# Substitutions in an antibody Fv directed at MazF

The surface that this antibody fragment covers on MazF, a bacterial mRNA interferase, is built mainly from β-strands and neighbouring loops. It offers hydrophobic side chains for packing and exposed backbone groups for hydrogen bonding. All structures and binding effects described here come from computation, not from experiment.

MazF sequence: MRGSLITVAIRGDFGKPRPALVIQANQFSEHTSITVLPITSTLIAAPLLRVTIEPNSENGLLKPSQVMIDKIVTVRCDKISSIFGYIHTDEMIQIERCLAVFLGIVK

Starting Fv: VH: QVQLVQSGAEVKKPGASVKVSCKGSGYPFEYYNIHWVRQAPGQRLEWIGEIMPGFGRTKYNQKFKGRVTLTVDISASTAYMELSSLRSEDTAVYYCARIAVMSPNDIWGQGTLVTVSS VL: DVVMTQSPLSLPVTPGEPASISCRSSQSLLQFEDYPGLNWYLQKPGQSPQLLIYGAKYRFSGVPDRFSGSGSGTDFTLKISRVEAEDVGVYYCMQTLELPFTFGQGTKVEIK

Backbone model:
């Protein structure tokens, strides 16, 4: 589901599942692949390319983490290891705005 | 409060099936994996499988392949484990759980004793 | 499957004294960003398992600070600085690196 936090094996991570945010619209949820934004706890100052999320009981994150706007990737659904939380609407809106700017949809 | 509540104890004969329920409350059920784990008397815990309710996907321990089926009813916030072709060695307490994996969320149901005897 | 080996399997203790339980995995449990995929559970008599430590070293909410975990890679330790009567039960380590998740044999902690 869009807004879910998952762990998923992405190429280049040596097959180790990592946290990612589902951004694929729910109307496409029956596809065999899923489009996600990776999440890292290595924080950098890049406000249009990184959205910082503070850990809470809903999102299940261990520590302050960043959604990586510029690392959008589509993976096979069989690479998903777990669902462990979700992102609140206010943070999703911020992420969506950054993504629209990055993709050149909004000027 | 976050809770997993399981169905009551069952007594079955060899060759029968059992279906154990696990109702989640206090959280949005579709956003978290449900794992199933069992413990035979005097033995270590054994992972059976998991279901991702929001994706409807399952993974099973190969030891149980062909005999276990995991399902969910999202509208009822309930997961089910069905184990078929029961044997006496299937006598165990069966647990559903949310397990901490790179995340602090962990909670276990109270357990369901399944006894298989002729 | 990843094999988890606990020692000791039985640990009689005197209240107020420290206790230490070791767990070894057949392969490294390091996950993304060096997260160790190792949980410690306590199963009190007649109860379901309850999480004490996740990620080898992080104390679960509500767990007293007398419980601490350490280790990385393949060797892990759970320590109880001062055992209390309520700490009796069976302690299990469990790896979360890969499916199927696997448990150690258990360490039965009991009062002498």
């Amino acid at each position: 589901m869009r807004g879910s936090l998952i762990t998923v094996a992405i190429r280049g991570d040596f097959g180790k599942p990592r946290p990612a945010l589902v951004i694929q619209a729910n109307q496409f949820s029956e596809h065999t692949s899923i489009t996600v934004l990776p999440i890292t706890s290595t924080l950098i100052a890049a406000p249009l390319l990184r959205v910082t999320i503070e850990p809470n009981s809903e999102n299940g994150l261990l520590k302050p983490s960043q959604v990586m706007i510029d690392k959008i990737v589509t993976v096979r659904c069989d690479k998903i290891s777990s669902i462990f939380g979700y992102i609140h609407t206010d943070e999703m809106i911020q992420i969506e705005r950054c993504l629209a700017v990055f993709l050149g949809i909004v000027k | 409060q976050v809770q997993l509540v399981q169905s009551g104890a069952e007594v079955k004969k060899p060759g029968a099936s059992v279906k154990v329920s696990c109702k989640g409350s206090g959280y949005p059920f579709e956003y978290y994996n449900i794992h199933w784990v069992r413990q035979a008397p005097g033995q270590r815990l054994e992972w059976i499988g998991e279901i991702m309710p929001g994706f409807g996907r399952t993974k099973y321990n190969q030891k149980f392949k062909g005999r276990v089926t995991l399902t969910v009813d999202i509208s009822a916030s309930t997961a089910y484990m069905e184990l078929s072709s029961l044997r006496s060695e299937d006598t165990a307490v069966y647990y559903c759980a949310r397990i901490a994996v790179m995340s602090p969320n962990d909670i276990w149901g109270q357990g369901t004793l399944v006894t298989v005897s002729s | 499957d990843v094999v988890m080996t606990q020692s000791p399997l039985s640990l009689p203790v005197t209240p107020g004294e420290p206790a230490s339980i070791s767990c070894r995995s057949s392969q490294s449990l390091l996950q993304f960003e060096d997260y160790p995929g190792l949980n410690w559970y306590l199963q009190k008599p007649g109860q379901s398992p309850q999480l004490l430590i996740y990620g080898a070293k992080y104390r679960f909410s509500g767990v007293p600070d007398r419980f601490s975990g350490s280790g990385s890679g393949t060797d892990f330790t759970l320590k109880i600085s001062r055992v209390e009567a309520e700490d009796v039960g069976v302690y299990y380590c469990m790896q979360t690196l890969e499916l199927p998740f696997t448990f150690g044999q258990g360490t039965k902690v009991e009062i002498k």

Residues are numbered sequentially along each chain, not by an antibody scheme. In the starting model, the heavy-chain complementarity-determining regions (CDRs) lie along MazF Ile80 to Tyr86 and reach the loop around Gly60. The light chain meets MazF Lys16, Arg18, Pro19, Thr40, Ser41 and Leu62. Each step modifies the best design so far, called the reference, and is compared with it.

## Step 1: light-chain Tyr58→Lys

Light-chain Tyr58→Lys, in CDR-L2, is predicted to be severely damaging. The tyrosine has no consistent contact with MazF, and the variant cannot be placed reliably on the target, so contacts do not explain the loss. The starting design remains the reference.

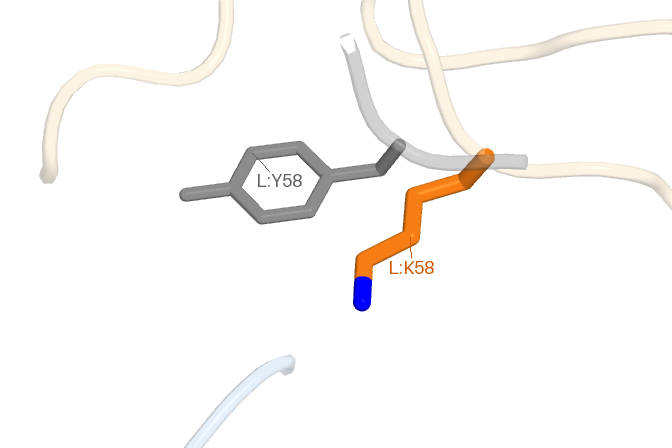
Light-chain Tyr58→Lys, with the old side chain gray and the new one orange; MazF residues, blue in close-ups, are too distant to appear here. Each close-up shows one of several predicted models, with close polar atoms joined by dashes; the discussion ignores those that don't recur across predictions.

## Step 2: heavy-chain Phe55→Trp / light-chain Tyr54→Arg

With heavy-chain Phe55→Trp / light-chain Tyr54→Arg, predicted affinity falls sharply, and the pair is discarded. In the reference, Phe55 of CDR-H2 sits against MazF Ile6, Ile34, Ile80 and Ile83, while the framework tyrosine rests on MazF Leu62. The variant yields no dependable model of the complex. Either extra bulk among the isoleucines or a charge beside the leucine could be responsible.

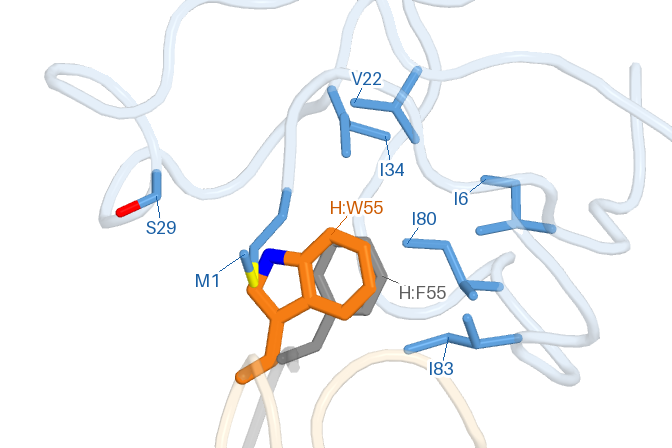
Heavy-chain Phe55→Trp, with MazF residues including Ile6, Ile34, Ile80 and Ile83.

## Step 3: heavy-chain Ser103→Trp

Predicted affinity is far lower after heavy-chain Ser103→Trp, so serine stays. This small CDR-H3 residue hydrogen-bonds to the backbone of MazF Gly60 and lies against MazF Phe84. The variant's binding position is uncertain, but an indole ring plausibly needs more room than the site allows.

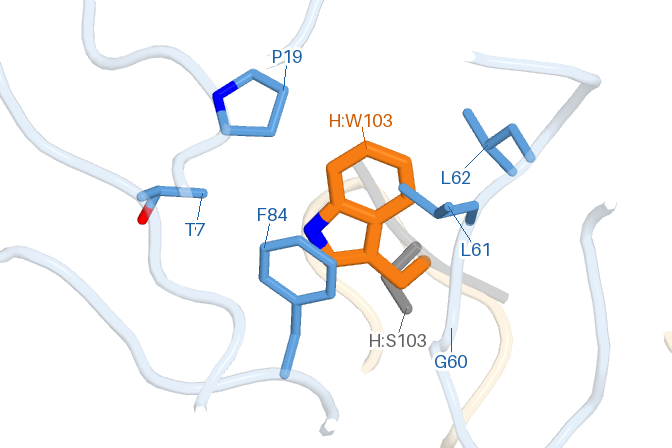
Heavy-chain Ser103→Trp near MazF Gly60, Leu61, Leu62 and Phe84.

## Step 4: light-chain Leu30→Tyr

Light-chain Leu30→Tyr, in CDR-L1, is predicted to be damaging and is not kept. Both residues hydrogen-bond to MazF Lys16 through their own backbone. Elsewhere, heavy-chain Met102 and Asn105 gain contacts with MazF Pro19 and Phe84, but heavy-chain Tyr31 loses its backbone hydrogen bond to MazF Gly85. The ring may therefore act indirectly, by shifting how the Fv sits.

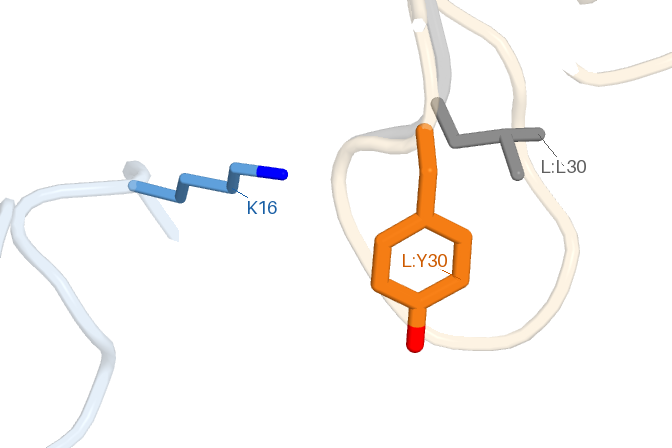
Light-chain Leu30→Tyr beside MazF Lys16.

## Step 5: light-chain Leu30→Val

Light-chain Leu30→Val leaves predicted affinity about the same. The hydrogen bond to MazF Lys16 persists, as is reasonable for a bond made by the antibody's main chain. A smaller aliphatic residue seems adequate but offers no advantage, and the reference keeps leucine.

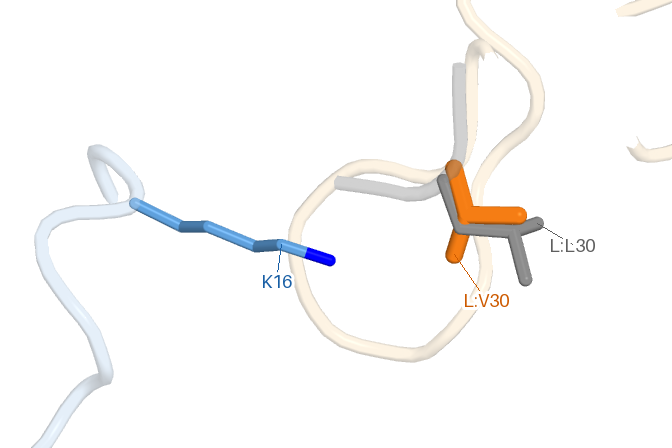
Light-chain Leu30→Val beside MazF Lys16.

## Step 6: light-chain Leu99→Lys

Predicted affinity rises with light-chain Leu99→Lys, and this variant becomes the reference. Leucine at this CDR-L3 position makes no lasting contact, whereas lysine hydrogen-bonds to both the backbone and the side chain of MazF Ser81. A long, flexible side chain ending in an amino group can reach oxygen atoms that leucine cannot engage, which probably helps in this setting.

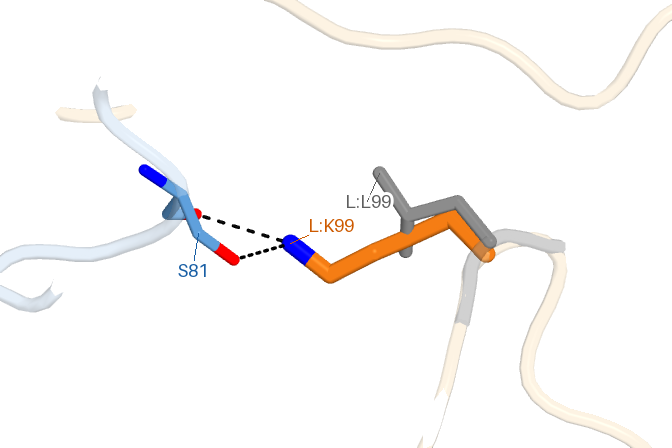
Light-chain Leu99→Lys with MazF Ser81.

## Step 7: heavy-chain Arg57→Lys / light-chain Gln31→Gly

Heavy-chain Arg57→Lys / light-chain Gln31→Gly is predicted to be advantageous, and both substitutions are carried forward. In the preceding reference, the CDR-H2 arginine lies against MazF Cys77 and hydrogen-bonds to its backbone; lysine only grazes that residue. In CDR-L1, glutamine and glycine alike make marginal contact with MazF Lys16. Heavy-chain Tyr31 gains packing against MazF Gly85, but the substituted residues' own contacts do not explain the improvement, and neither can be credited alone.

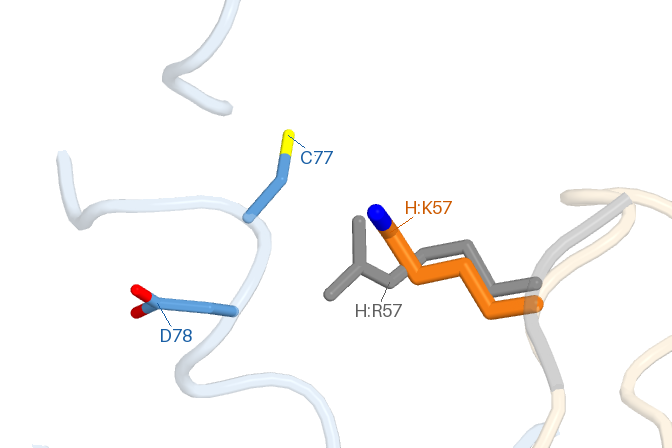
Heavy-chain Arg57→Lys near MazF Cys77 and Asp78.

## Step 8: heavy-chain Gly54→Asp / Phe55→Trp

Heavy-chain Gly54→Asp / Phe55→Trp brings a steep fall in predicted affinity, leaving the reference unchanged. Aspartate turns a glancing contact with MazF Met1 into packing and a hydrogen bond to its backbone. Tryptophan keeps MazF Ile34, Ile80 and Ile83 but loses Ile6, and heavy-chain Met52 parts from MazF Ser81. Together with step 2, this suggests that phenylalanine fits the isoleucine cluster better, although neither step tests tryptophan alone.

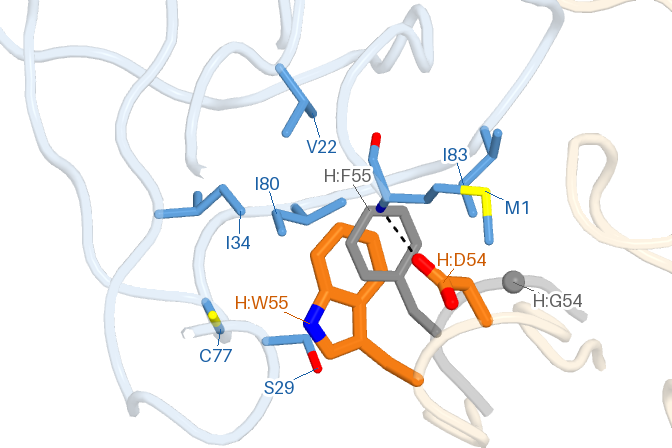
Heavy-chain Gly54→Asp / Phe55→Trp, with MazF residues including Met1, Ile34, Ile80 and Ile83.

## Step 9: light-chain Leu30→Val

Applied to the current reference, light-chain Leu30→Val is predicted to be tolerated, without gain. Leucine here only brushes MazF Lys16, while valine recovers the main-chain hydrogen bond to it. That bond apparently contributes little, and leucine stays.

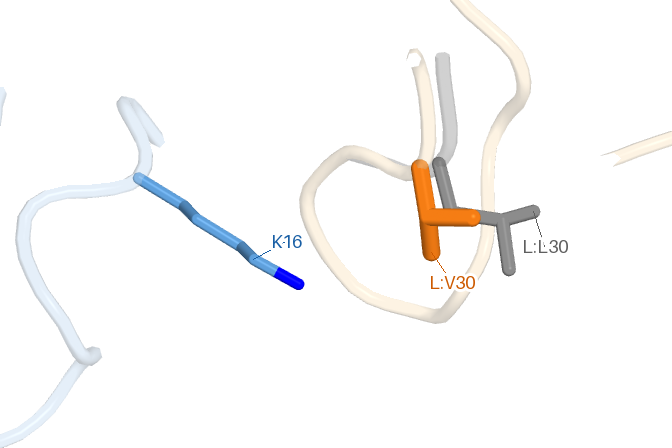
Light-chain Leu30→Val next to MazF Lys16.

## Step 10: heavy-chain Lys57→Leu

Predicted affinity holds roughly steady with heavy-chain Lys57→Leu, and lysine is retained. Leucine trades a faint contact with MazF Cys77 for hydrophobic packing against Ile80. Meanwhile, light-chain Leu30 regains its bond to MazF Lys16, and heavy-chain Asn105 loses its hydrogen bond to the backbone of MazF Ser57. These changes may be minor or may cancel.

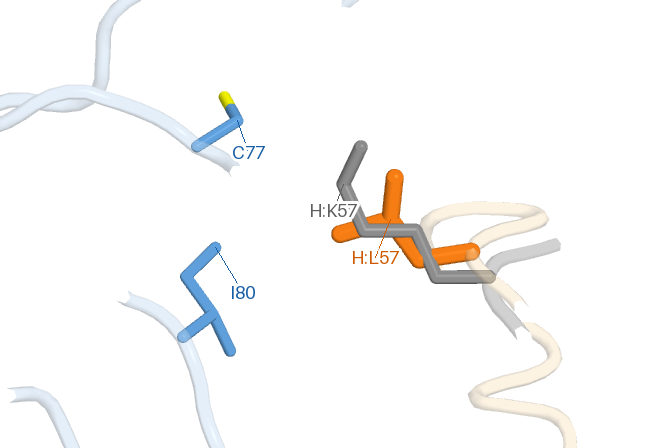
Heavy-chain Lys57→Leu with MazF Cys77 and Ile80.

## Step 11: heavy-chain Tyr32→Glu

Heavy-chain Tyr32→Glu, in CDR-H1, is predicted to be highly damaging and is dropped. Tyrosine covers MazF Phe84 and Gly85 and hydrogen-bonds to the backbone of Glu58; glutamate keeps only the Phe84 contact. Heavy-chain Ser103 also exchanges its hydrogen bond to MazF Gly60 for simple packing. A carboxylate offers neither an aromatic face nor a hydrogen-bond donor, which probably makes it a poor replacement.

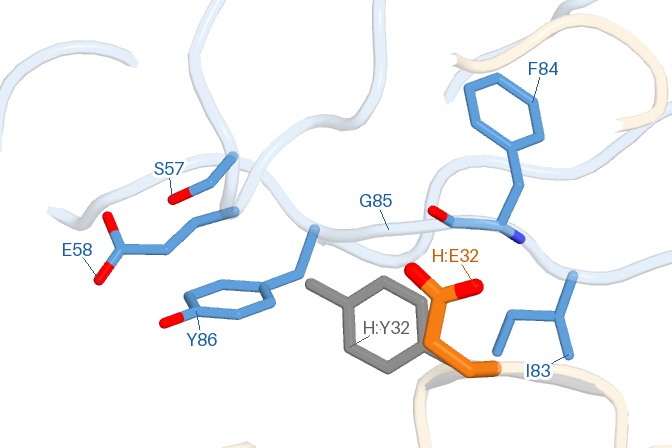
Heavy-chain Tyr32→Glu near MazF Glu58, Phe84 and Gly85.

## Step 12: heavy-chain Tyr31→His / Asn105→Val

Predicted affinity is much lower for heavy-chain Tyr31→His / Asn105→Val, and neither is adopted. In CDR-H1, histidine preserves the backbone bond with MazF Gly85 and the contact with Tyr86, but gives up tyrosine's packing against Met1, Ser4 and Gly85. In CDR-H3, valine loses asparagine's bond to MazF Ser57. That bond also disappears in step 10 without net cost, so the smaller ring is the likelier cause, though its effect is not isolated.

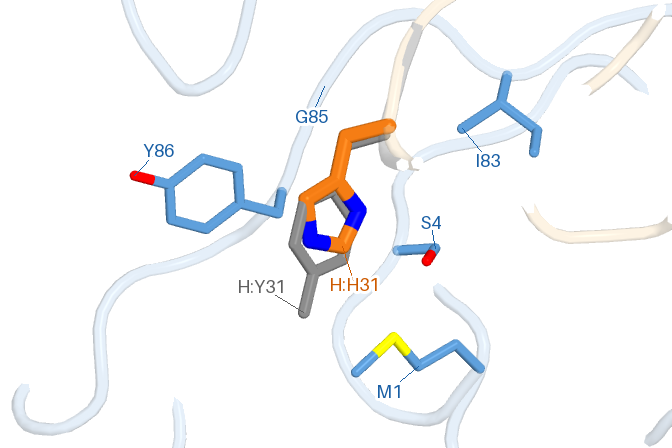
Heavy-chain Tyr31→His among MazF Met1, Ser4, Gly85 and Tyr86.

## Step 13: heavy-chain Asn33→Thr

With heavy-chain Asn33→Thr, predicted affinity is higher, giving a new reference. Threonine maintains this CDR-H1 position's hydrogen bonding to the backbone of MazF Ile83, while asparagine's packing against MazF Ser82 is lost. The contacts alone do not account for the gain. One possibility is that the less flexible, β-branched side chain holds the bonding geometry more readily.

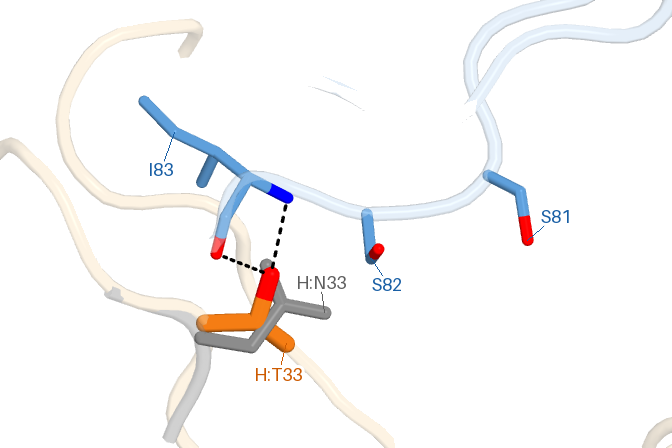
Heavy-chain Asn33→Thr alongside MazF Ser81, Ser82 and Ile83.

## Step 14: light-chain Phe32→Gln

Predicted affinity falls substantially with light-chain Phe32→Gln, so phenylalanine remains. Its ring, in CDR-L1, rests on MazF Arg18 and Pro19. Glutamine touches MazF Asp13, Lys16, Pro17 and Arg18 and hydrogen-bonds to the Asp13 backbone, but leaves Pro19. Light-chain Glu33 gains a salt bridge to MazF Arg18, while heavy-chain Met102 and Asn105 lose MazF Thr7 and Ser57. The new polar interactions must compete with water and probably cannot repay the lost packing.

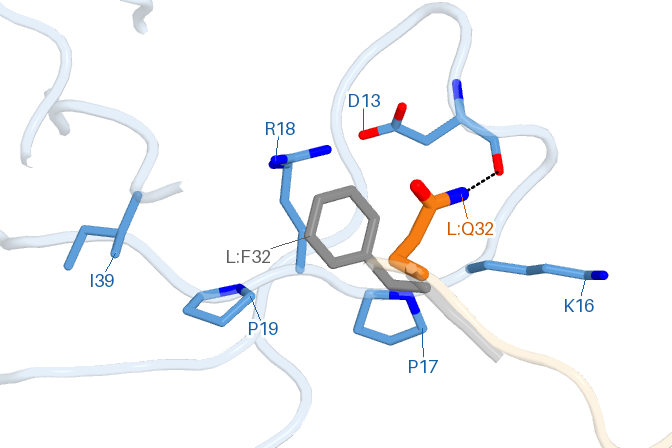
Light-chain Phe32→Gln with MazF Asp13, Lys16, Pro17, Arg18 and Pro19.

## Step 15: heavy-chain Tyr32→Val / Met52→Val

Heavy-chain Tyr32→Val / Met52→Val is predicted to be very damaging, and the reference stands. Valine at position 32 gives up MazF Glu58, Phe84 and Gly85 and scarcely reaches Ile83. At position 52, methionine spans MazF Ile80, Ser82 and Ile83, whereas valine retains only Ile83. Heavy-chain Tyr31 also loses its bond to MazF Gly85, and heavy-chain Phe55 and Met102 lose MazF Ile6 and Thr7. The valines seem too short for this surface, but their separate effects are unknown.

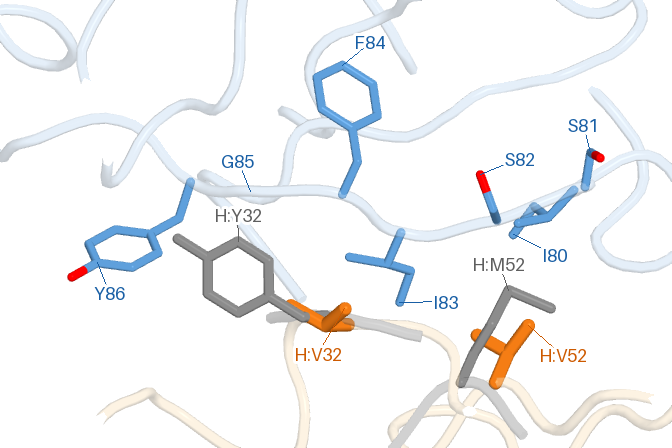
Heavy-chain Tyr32→Val / Met52→Val along MazF Ile80 to Tyr86.

## Step 16: light-chain Lys99→Leu

Light-chain Lys99→Leu, the reverse of step 6, is predicted to be tolerated; with nothing gained, lysine stays. The hydrogen bonds to MazF Ser81 vanish, and heavy-chain Phe55 loses contact with MazF Ile80. However, heavy-chain Lys59 now bonds to the backbone of MazF Asp78 and Ile80, which may compensate. A substitution's value can evidently depend on the rest of the sequence.

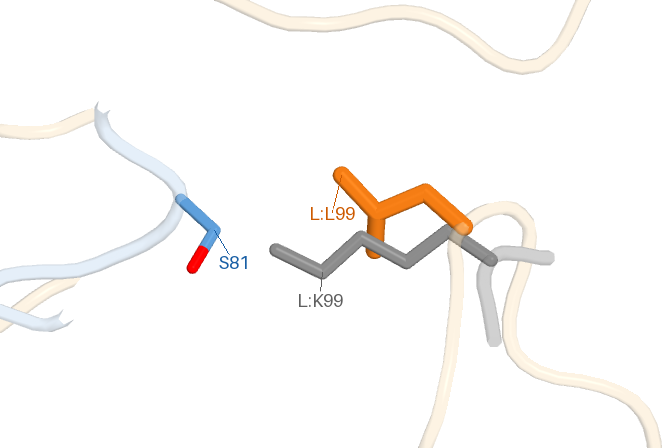
Light-chain Lys99→Leu with MazF Ser81.

## Step 17: heavy-chain Pro53→Gln / Ser103→Val

After heavy-chain Pro53→Gln / Ser103→Val, predicted affinity is far lower, and the pair is set aside. The CDR-H2 proline only skims MazF Ile83, and glutamine finds no stable partner. Valine lies against MazF Gly60 and Phe84 but lacks serine's hydrogen bond to Gly60. Heavy-chain Pro104 loses MazF Gly60 and Leu62, and heavy-chain Asn105 loses MazF Ser57. This suggests a displaced CDR-H3, although removing proline's rigidity may also matter.

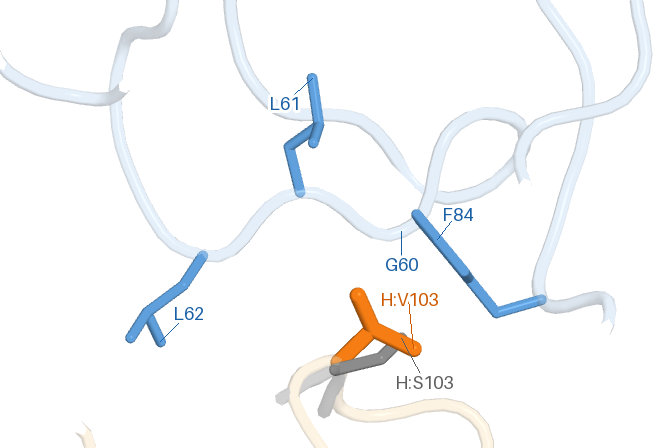
Heavy-chain Ser103→Val near MazF Gly60, Leu61, Leu62 and Phe84.

## Heavy-chain Asn33→Thr / Arg57→Lys with light-chain Gln31→Gly / Leu99→Lys

The best design is the reference established in step 13, which carries these four substitutions. Its predicted affinity is far higher than that of the starting Fv, and its interface is modelled with confidence.

Final Fv: VH: QVQLVQSGAEVKKPGASVKVSCKGSGYPFEYYTIHWVRQAPGQRLEWIGEIMPGFGKTKYNQKFKGRVTLTVDISASTAYMELSSLRSEDTAVYYCARIAVMSPNDIWGQGTLVTVSS VL: DVVMTQSPLSLPVTPGEPASISCRSSQSLLGFEDYPGLNWYLQKPGQSPQLLIYGAKYRFSGVPDRFSGSGSGTDFTLKISRVEAEDVGVYYCMQTLEKPFTFGQGTKVEIK

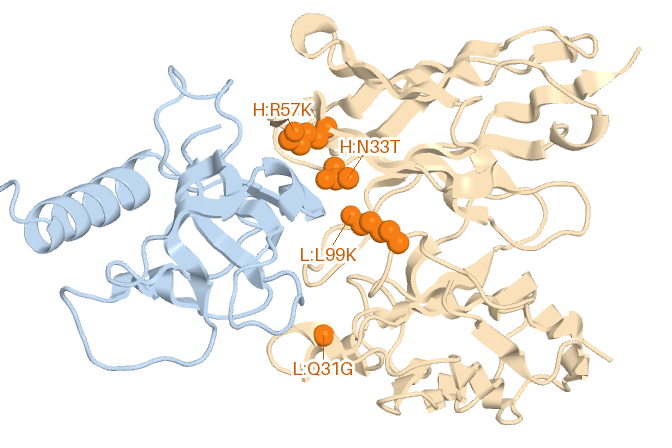
The whole final complex, with MazF pale blue, the Fv pale orange and the side chains that differ from the start as orange spheres.

## What MazF asks of a binder

The predictions favor a binder that combines backbone hydrogen bonds to MazF Ile83 and Gly85 with aromatic and hydrophobic packing around them. In the heavy chain, this means tyrosines at 31 and 32, threonine at 33, methionine at 52 and phenylalanine at 55, against the isoleucine cluster. Support for positions 31, 52 and 55 comes only from paired substitutions. A small hydrogen-bond donor is favored at heavy-chain 103, beside MazF Gly60, and an aromatic ring at light-chain 32, over MazF Arg18 and Pro19.

Other positions allow more freedom. Heavy-chain 57 accepts lysine or leucine, and light-chain 30 accepts leucine or valine, though tyrosine is disfavored. Glycine at light-chain 31 is supported only together with heavy-chain Lys57. Lysine at light-chain 99 raises predicted affinity in one background and is dispensable in another.

The predictions argue against replacing the interface aromatics with smaller or polar residues, enlarging heavy-chain Ser103 or, less certainly, heavy-chain Phe55, and giving up packing merely to add polar contacts. They also disfavor lysine in place of light-chain Tyr58: a residue without a steady target contact is not necessarily free to change.